The target is a dienelactone hydrolase domain-containing protein from Alphaproteobacteria.

Target sequence: MAHILLFHSILGLRPIERDLAREWEAAGHTVTLADLYDGRTAQDYDAGFAIHGEIGPARVRARGEALAASAPEDSVLAGVSMGGDLVGHLWGQRPRCPGALLISGPAPWSPDLRPGFPVQSHIAHPDPFDGEEFFADWVARNPGAALDLRRYDGVGHYFLDPTLPDHGEQAARDCRAAMLEFLAKL

Starting minibinder: MEYNHYIIRRRDSETGEVVYTFLKEFKNEDAVEEFVEVFADLMGVSEDNVEAEQIDEYDEDKYLVI

Predicted complex (target, then binder):
Amino acid sequence: MAHILLFHSILGLRPIERDLAREWEAAGHTVTLADLYDGRTAQDYDAGFAIHGEIGPARVRARGEALAASAPEDSVLAGVSMGGDLVGHLWGQRPRCPGALLISGPAPWSPDLRPGFPVQSHIAHPDPFDGEEFFADWVARNPGAALDLRRYDGVGHYFLDPTLPDHGEQAARDCRAAMLEFLAKL
Amino acid sequence: MEYNHYIIRRRDSETGEVVYTFLKEFKNEDAVEEFVEVFADLMGVSEDNVEAEQIDEYDEDKYLVI
């Protein structure tokens, strides 16, 4: 059993994040679904960036930090795309964090991560924001985390979300199964 | 293998105004040009509406970093 703090993407807290939380709860975990956008959501990048810009980058980051501070110290950190940046901002400061899930993007490494810190990362292959050369360099810069990087061919950036054209049905099933297995082993 | 930061600006195709910005790091200008092409295509706009400008220093509080 784990407690998971899940940070959403630039699109806000969408039904897919709620579906993931329900799946993890059915497996015996507990979940805090971060809402960085005051209940607002977006259907595309332009709308998502607009919401983010209205709130402001510093304020979004501060909201994520406040939610983490109020969550259990031993919460698993999970992030979708933009949310992975928040995971990377937090994970070096939280020695009791048991591991992290990164979906649709990397996170900035921290030199303070303990050796063997479990990280499972799931990316579309290719990803429109970061190419394979970038991910190879990211893997090479890993400071000692136990990184499990999963690549999903022929799907879009938000491949878990069945309401978006990015979606890959098999990739989504495989990704969700891998995340359940990862969480069970923590 | 050093990466540099770039400001990415998305412009409205009708008004020419900047709709939003973000920071992204790239290894070289070829990677920037490739990203501009891919992102413009993803947004359904011409490349003229996606600009990139290299910067040396930035205030993390002012930008979303991707």

All the structures and outcomes here are computed predictions, and none has been measured in a lab.

## Variant 1: Reshuffling hydrophobics

F22L, F39L, L42V and D61F together are predicted to be deleterious, so the starting design remains the incumbent. Binder Phe39 and Leu42 both rest against the target's Phe129, but Leu39 only grazes it and Val42 loses it, along with target Pro128. Binder Phe61 also gives up a salt bridge to target Arg61. Either thinner packing or the lost charge pair could be responsible.

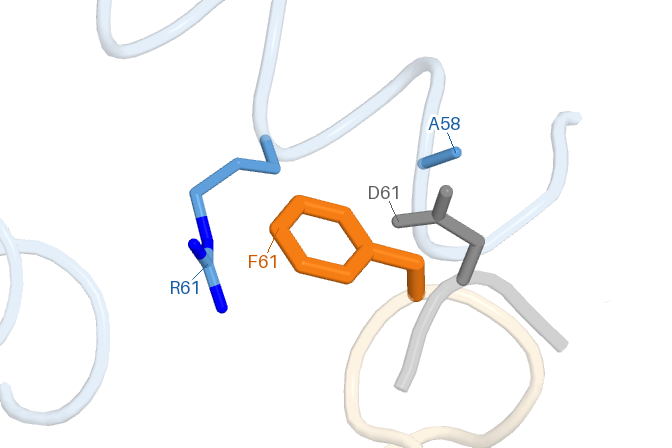
D61F beside target Ala58 and Arg61, with the old side chain in gray, the new in orange and target residues in blue. Each close-up shows one of several predicted models, with close polar atoms joined by dashes; the text follows the consensus of the predictions, so the two can differ.

## Variant 2: Charges and a ring

E25D, F35L, E60R and D61E bring a large predicted loss. The binder's smaller Asp25 and Leu35 hardly reach target Phe134 and Phe129, respectively. Binder loop positions 60 and 61 both let go of target Arg61, perhaps because the new arginine repels it.

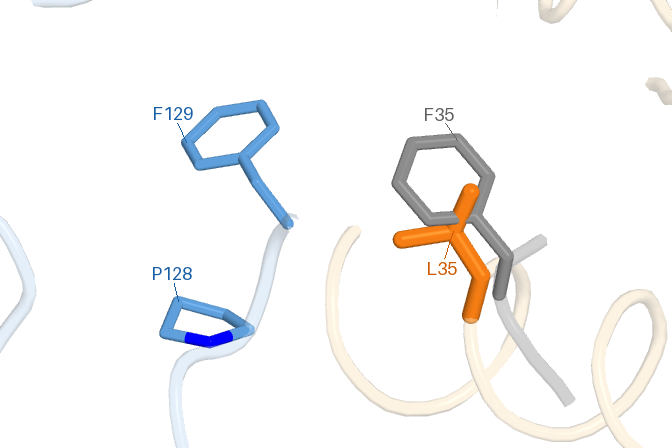
F35L with target Pro128 and Phe129.

## Variant 3: An acidic tail

Predicted affinity is much lower with F22I, F39L, E60Q and I66D. The binder's terminal Ile66 lies against target Phe49 and Phe129, greasy rings that offer little to an aspartate. Both contacts disappear, binder Leu39 only skims target Phe129, and the whole binder shifts.

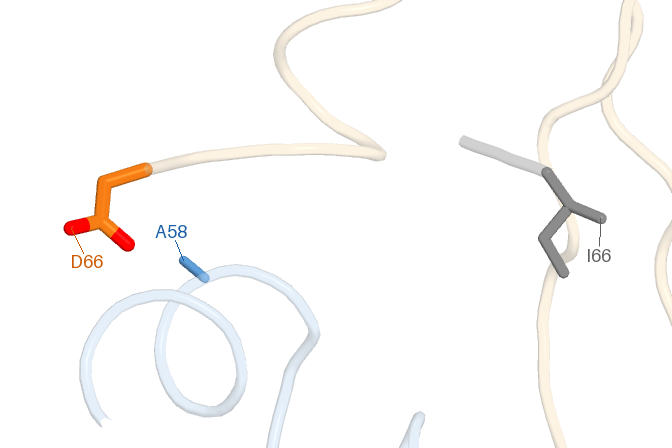
I66D near target Ala58, with the old binder laid onto the new pose.

## Variant 4: Two tyrosines

Y3H with Y20L is predicted to be strongly deleterious. Binder His3 keeps the hydrogen bond to target Asp137 but leaves target Phe134. Binder Leu20 keeps its packing but cannot hydrogen-bond to target Asp46. Tyrosine offers both a broad ring and a polar tip, and each replacement does only part of that job.

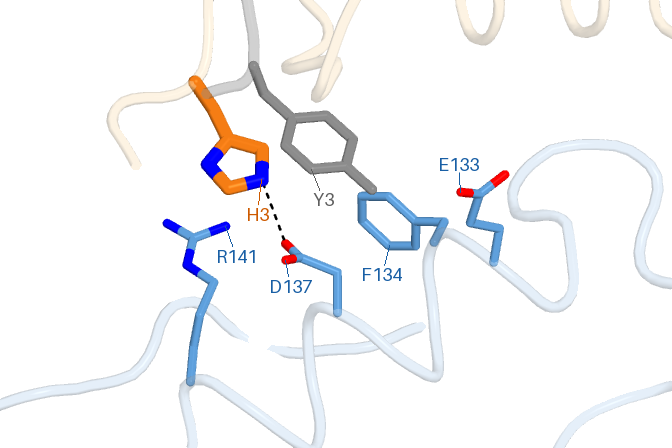
Y3H among target Glu133, Phe134, Asp137 and Arg141.

## Variant 5: Strand and helix

K24R and L42E give a predicted loss. Binder Arg24 preserves the lysine's contacts and adds target Phe134. In the binder's helix, Glu42 loses the leucine's packing against target Tyr45 and Phe129, making it the likelier cause.

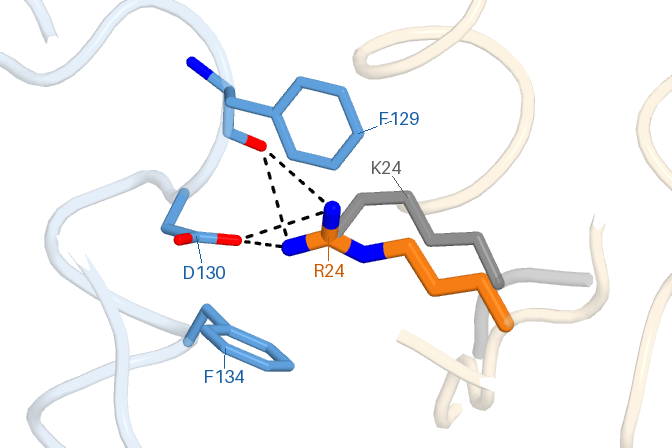
K24R with target Phe129, Asp130 and Phe134.

## Variant 6: Both ends of the chain

Combining M1H, Y3W, R10G and L64T lowers predicted affinity sharply. Binder His1 and Trp3 both hydrogen-bond to target Asp137, but target Asp46 loses its links to binder Arg10 and Tyr20. Binder Thr64 gains a hydrogen bond to target His52 while giving up target Phe49 and Met82. The new polar contacts apparently cannot cover the losses.

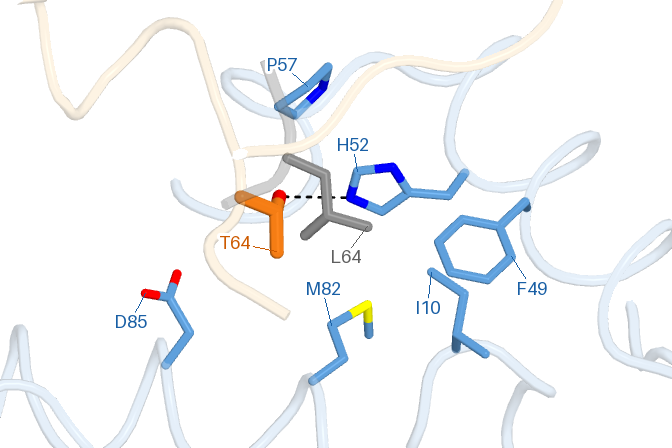
L64T amid target Ile10, Phe49, His52, Pro57, Met82 and Asp85.

## Variant 7: Charging the tail loop

Y63D and L64K produce a large predicted loss. Binder Asp63 forms a salt bridge with target Arg61 but sits close to the like-charged target Asp85. Binder Lys64 abandons the leucine's place against target Phe49, His52 and Met82, a largely nonpolar patch that probably suits a charge poorly.

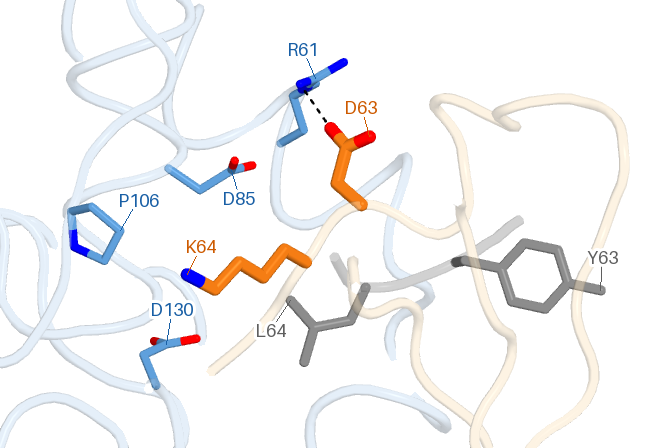
L64K and Y63D near target Arg61, Asp85, Pro106 and Asp130, with the old binder laid onto the new pose.

## Variant 8: Redistributing aromatics

F22A, K27R, F39V and L64Y are predicted to be highly deleterious. No reliable bound arrangement emerges, so there are no new contacts to interpret. Shrinking binder Phe22 and Phe39, which cover target Phe49 and Phe129 in the incumbent, may contribute.

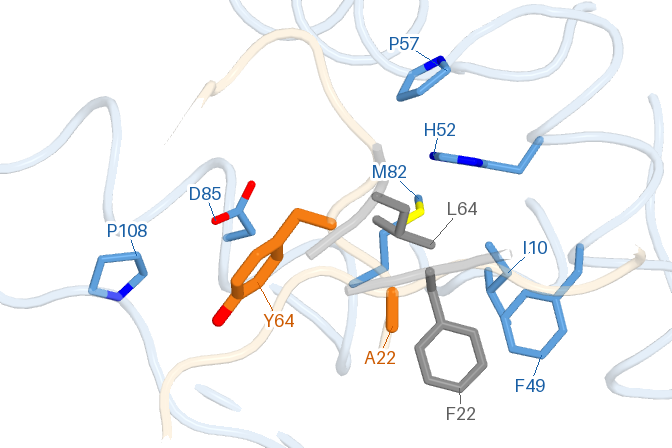
L64Y and F22A with target residues including Phe49, His52 and Met82.

## Variant 9: Moving charges

With R10Y and L42E, predicted affinity is far lower. Binder Tyr10 replaces a salt bridge to target Asp46 with a hydrogen bond and packing, while binder Tyr20 leaves that aspartate. Binder Glu42 again loses target Phe129, and here it approaches target Asp166, where repulsion is plausible.

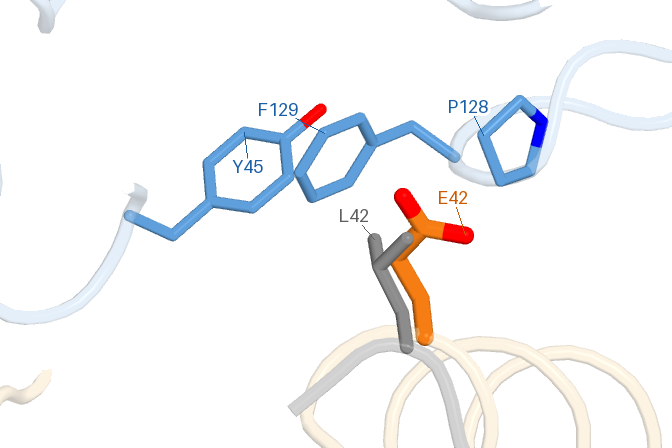
L42E against target Tyr45, Pro128 and Phe129.

## Variant 10: Neighbors in the tail

L64E plus V65I is predicted to be deleterious. Binder position 65 stays marginal to the interface. Binder Glu64 hydrogen-bonds to target His52, but it loses target Phe49 and puts a negative charge near target Asp85, which likely outweighs the new bond.

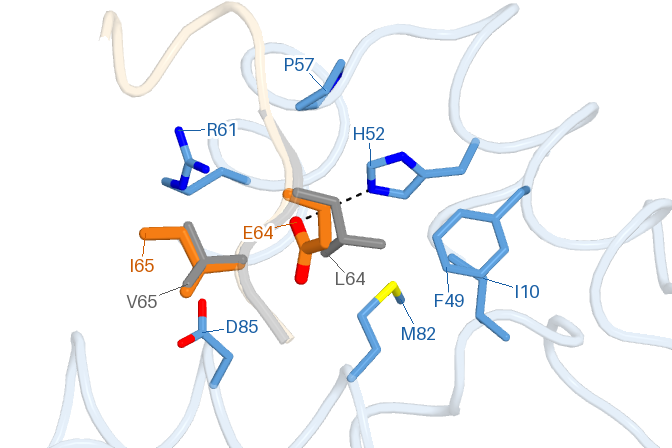
L64E and V65I with target residues including Phe49, His52, Met82 and Asp85.

## Variant 11: A charge reversal

A large predicted loss follows Y3M and K24D. Binder Lys24 hydrogen-bonds to the backbone of target Phe129, packs against that residue and pairs with target Asp130. An aspartate does none of this and faces a like charge. Binder Met3 keeps the tyrosine's packing but not its hydrogen bond.

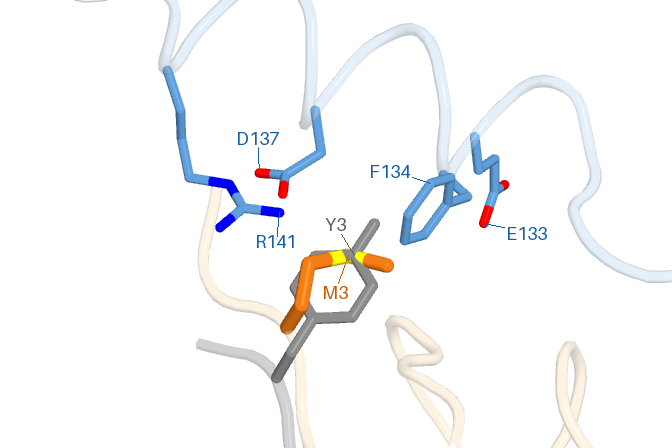
Y3M beside target Glu133, Phe134, Asp137 and Arg141.

## Variant 12: Relocating a ring

Y20L, F39L, M43F and E60Q make predicted affinity much lower. Binder Leu20 loses target Asp46, Leu39 again scarcely meets target Phe129, and Gln60 drops its backbone bond to target Arg61. Binder Phe43 simply touches target Tyr45 as the methionine does, offering no obvious compensation.

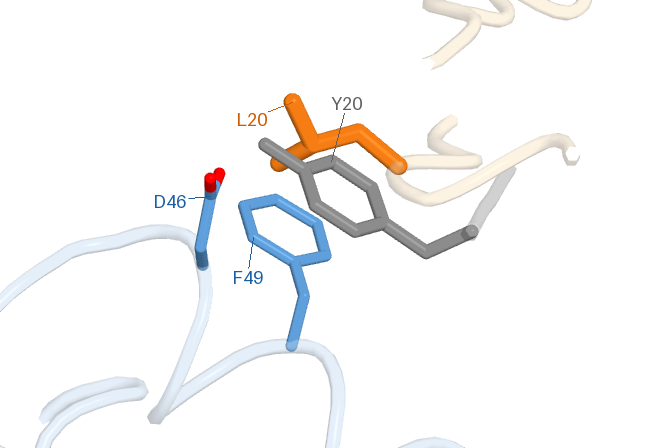
Y20L with target Asp46 and Phe49.

## Variant 13: Changing the branching

T21A and M43I are predicted to be beneficial, and both carry forward into a new incumbent. Binder Ile43 keeps target Tyr45 and adds target Asp46. Binder Tyr20 now also reaches target Ala50, and binder Phe39 reaches target Phe49, suggesting a snugger fit along this target helix. Binder position 21 makes no lasting contact before or after, though it could help indirectly.

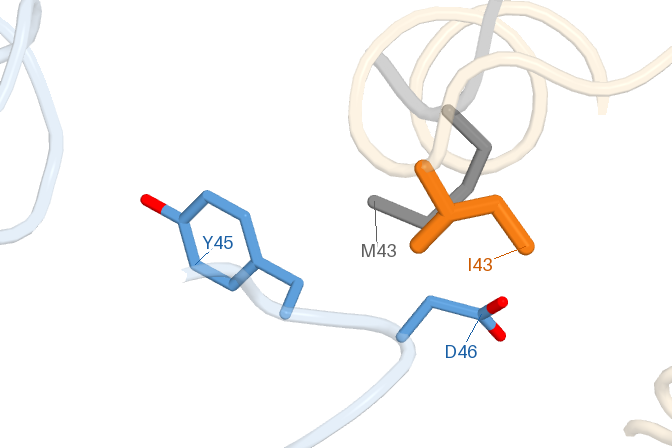
M43I against target Tyr45 and Asp46.

## Variant 14: Conservative swaps

R10K, Y20F, K27R and the reversion I43M are predicted to be neutral, so the incumbent stays. Binder Lys10 preserves the salt bridge to target Asp46, while Phe20 loses its hydrogen bond but still packs there. Binder Arg27 keeps one of two salt bridges, to target Glu133, and Met43 touches only target Tyr45. These similar side chains seem tolerated as a set.

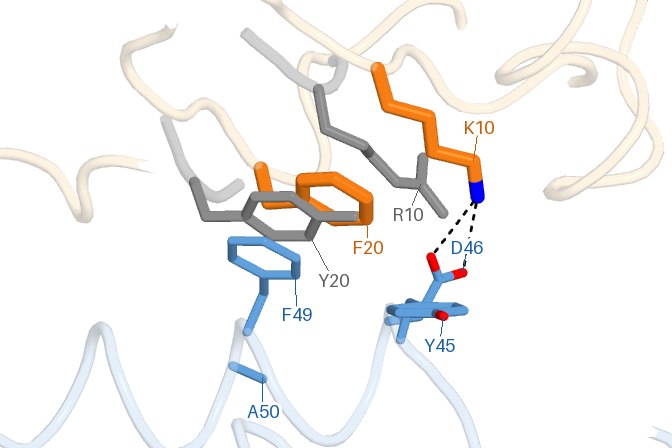
Y20F and R10K with target Tyr45, Asp46, Phe49 and Ala50.

## Variant 15: Polar substitutions

N28T, A31Q, V38T and K62E deliver a predicted gain, and all four join the incumbent. Binder Gln31 hydrogen-bonds to target Glu133, which the alanine does not reach. Binder Thr38 keeps the valine's contact with target Pro128, while Thr28 and Glu62 have little or no contact. The new bond is an appealing explanation, but no variant isolates it.

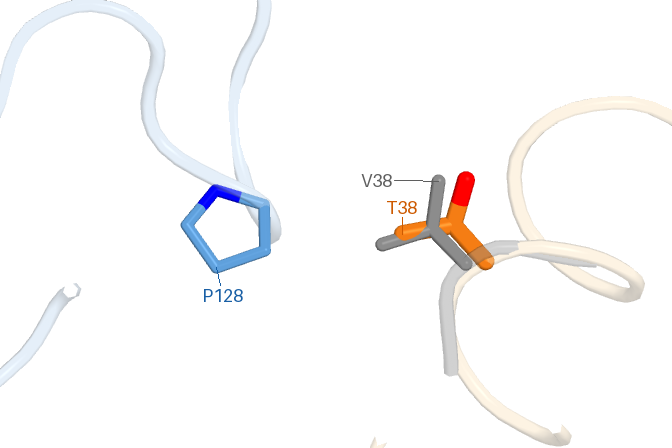
V38T beside target Pro128.

## Variant 16: An acid and an aromatic

Y3E and L42F leave predicted affinity far below the new incumbent's. Binder Phe42 retains the leucine's contacts and adds target His157. Binder Glu3 pairs with target Arg141, but loses target Phe134 and trades a hydrogen bond to target Asp137 for likely repulsion. That looks the more probable cause.

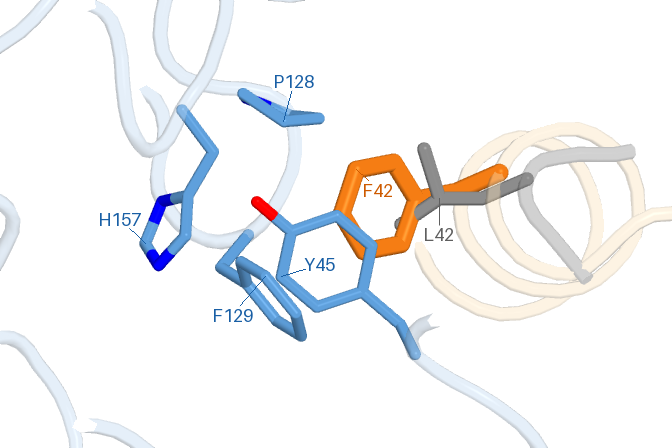
L42F among target Tyr45, Pro128, Phe129 and His157.

## Variant 17: Proline in a strand

Y20W, F22P, F35Q and E62D are predicted to be strongly deleterious. Binder Trp20 still hydrogen-bonds to target Asp46 but packs less broadly, and Asp62 remains peripheral. Binder Gln35 exchanges packing against target Phe129 for a hydrogen bond to its backbone. Binder Pro22 still touches target Phe49, although proline lacks a backbone NH and may disturb the strand.

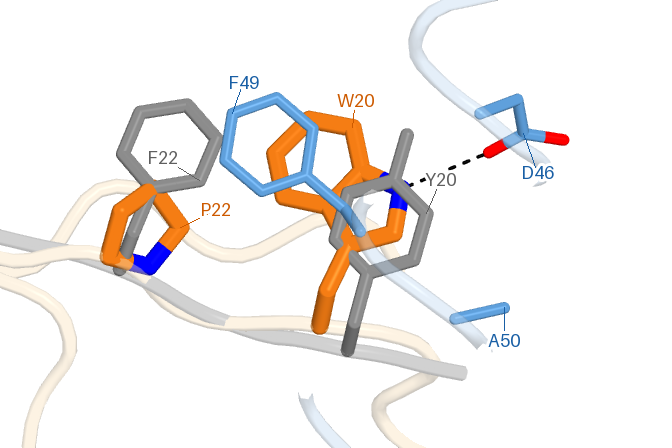
Y20W and F22P with target Asp46, Phe49 and Ala50.

## Variant 18: Like for like

Y20F, K24R, V65L and I66L result in a large predicted loss. Binder Arg24 and Leu65 match their predecessors' contacts, Phe20 loses the hydrogen bond to target Asp46, and Leu66 loses target Phe129. Since Y20F also appears in a neutral variant, suspicion leans toward I66L, but the contacts do not fully explain so big a drop.

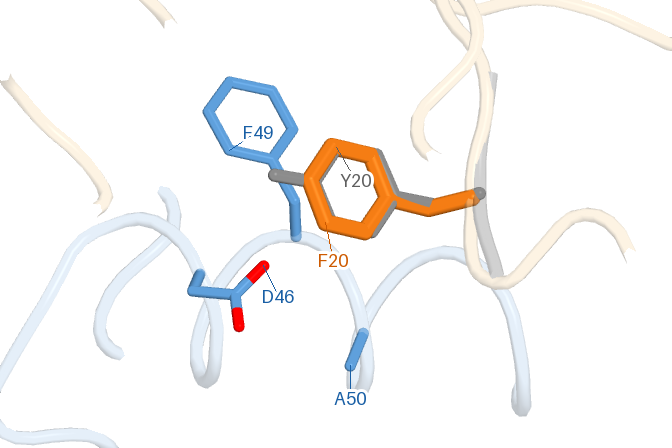
Y20F beside target Asp46, Phe49 and Ala50.

## The resulting design

Variant 15 is the best overall, with higher predicted affinity than the start. It carries T21A, N28T, A31Q, V38T, M43I and K62E, and its interface is modelled with confidence.

Final sequence: MEYNHYIIRRRDSETGEVVYAFLKEFKTEDQVEEFVETFADLIGVSEDNVEAEQIDEYDEDEYLVI

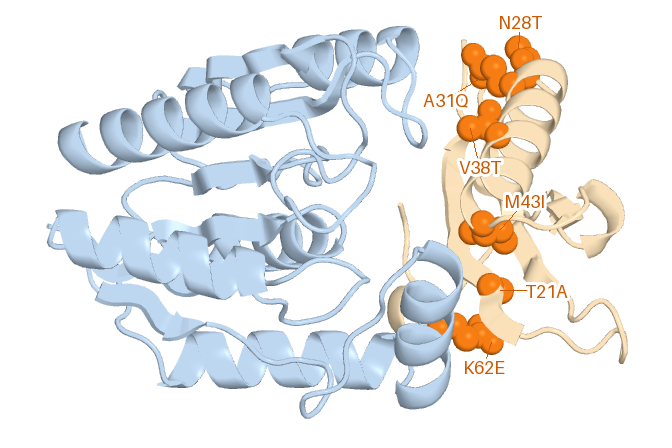
The final complex, with the target in pale blue, the binder in pale orange and side chains that differ from the start as orange spheres.

## What this target wants

The predictions favor hydrophobic cover over the target's Tyr45, Phe49 and Phe129. The binder supplies it with rings at Phe22, Phe35 and Phe39 and aliphatic side chains at Leu42, Ile43 and Ile66. An aromatic at binder position 20 lies over target Asp46 and Phe49, and binder Leu64 sits against target His52 and Met82.

Around that center, they favor partners for the target's acids. Positive charges at binder positions 10, 24 and 27 meet target Asp46, Asp130 and Glu133, respectively. Binder Tyr3 hydrogen-bonds to target Asp137 while covering target Phe134, and binder Gln31 hydrogen-bonds to target Glu133.

Because the mutations come in groups, preferences at single positions are inferences. With that caution, the predictions argue against shrinking the binder's central phenylalanines, placing acids at its positions 3, 24, 42 or 66, or trading its Leu64 for a polar or charged residue, even when the swap offers a new hydrogen bond.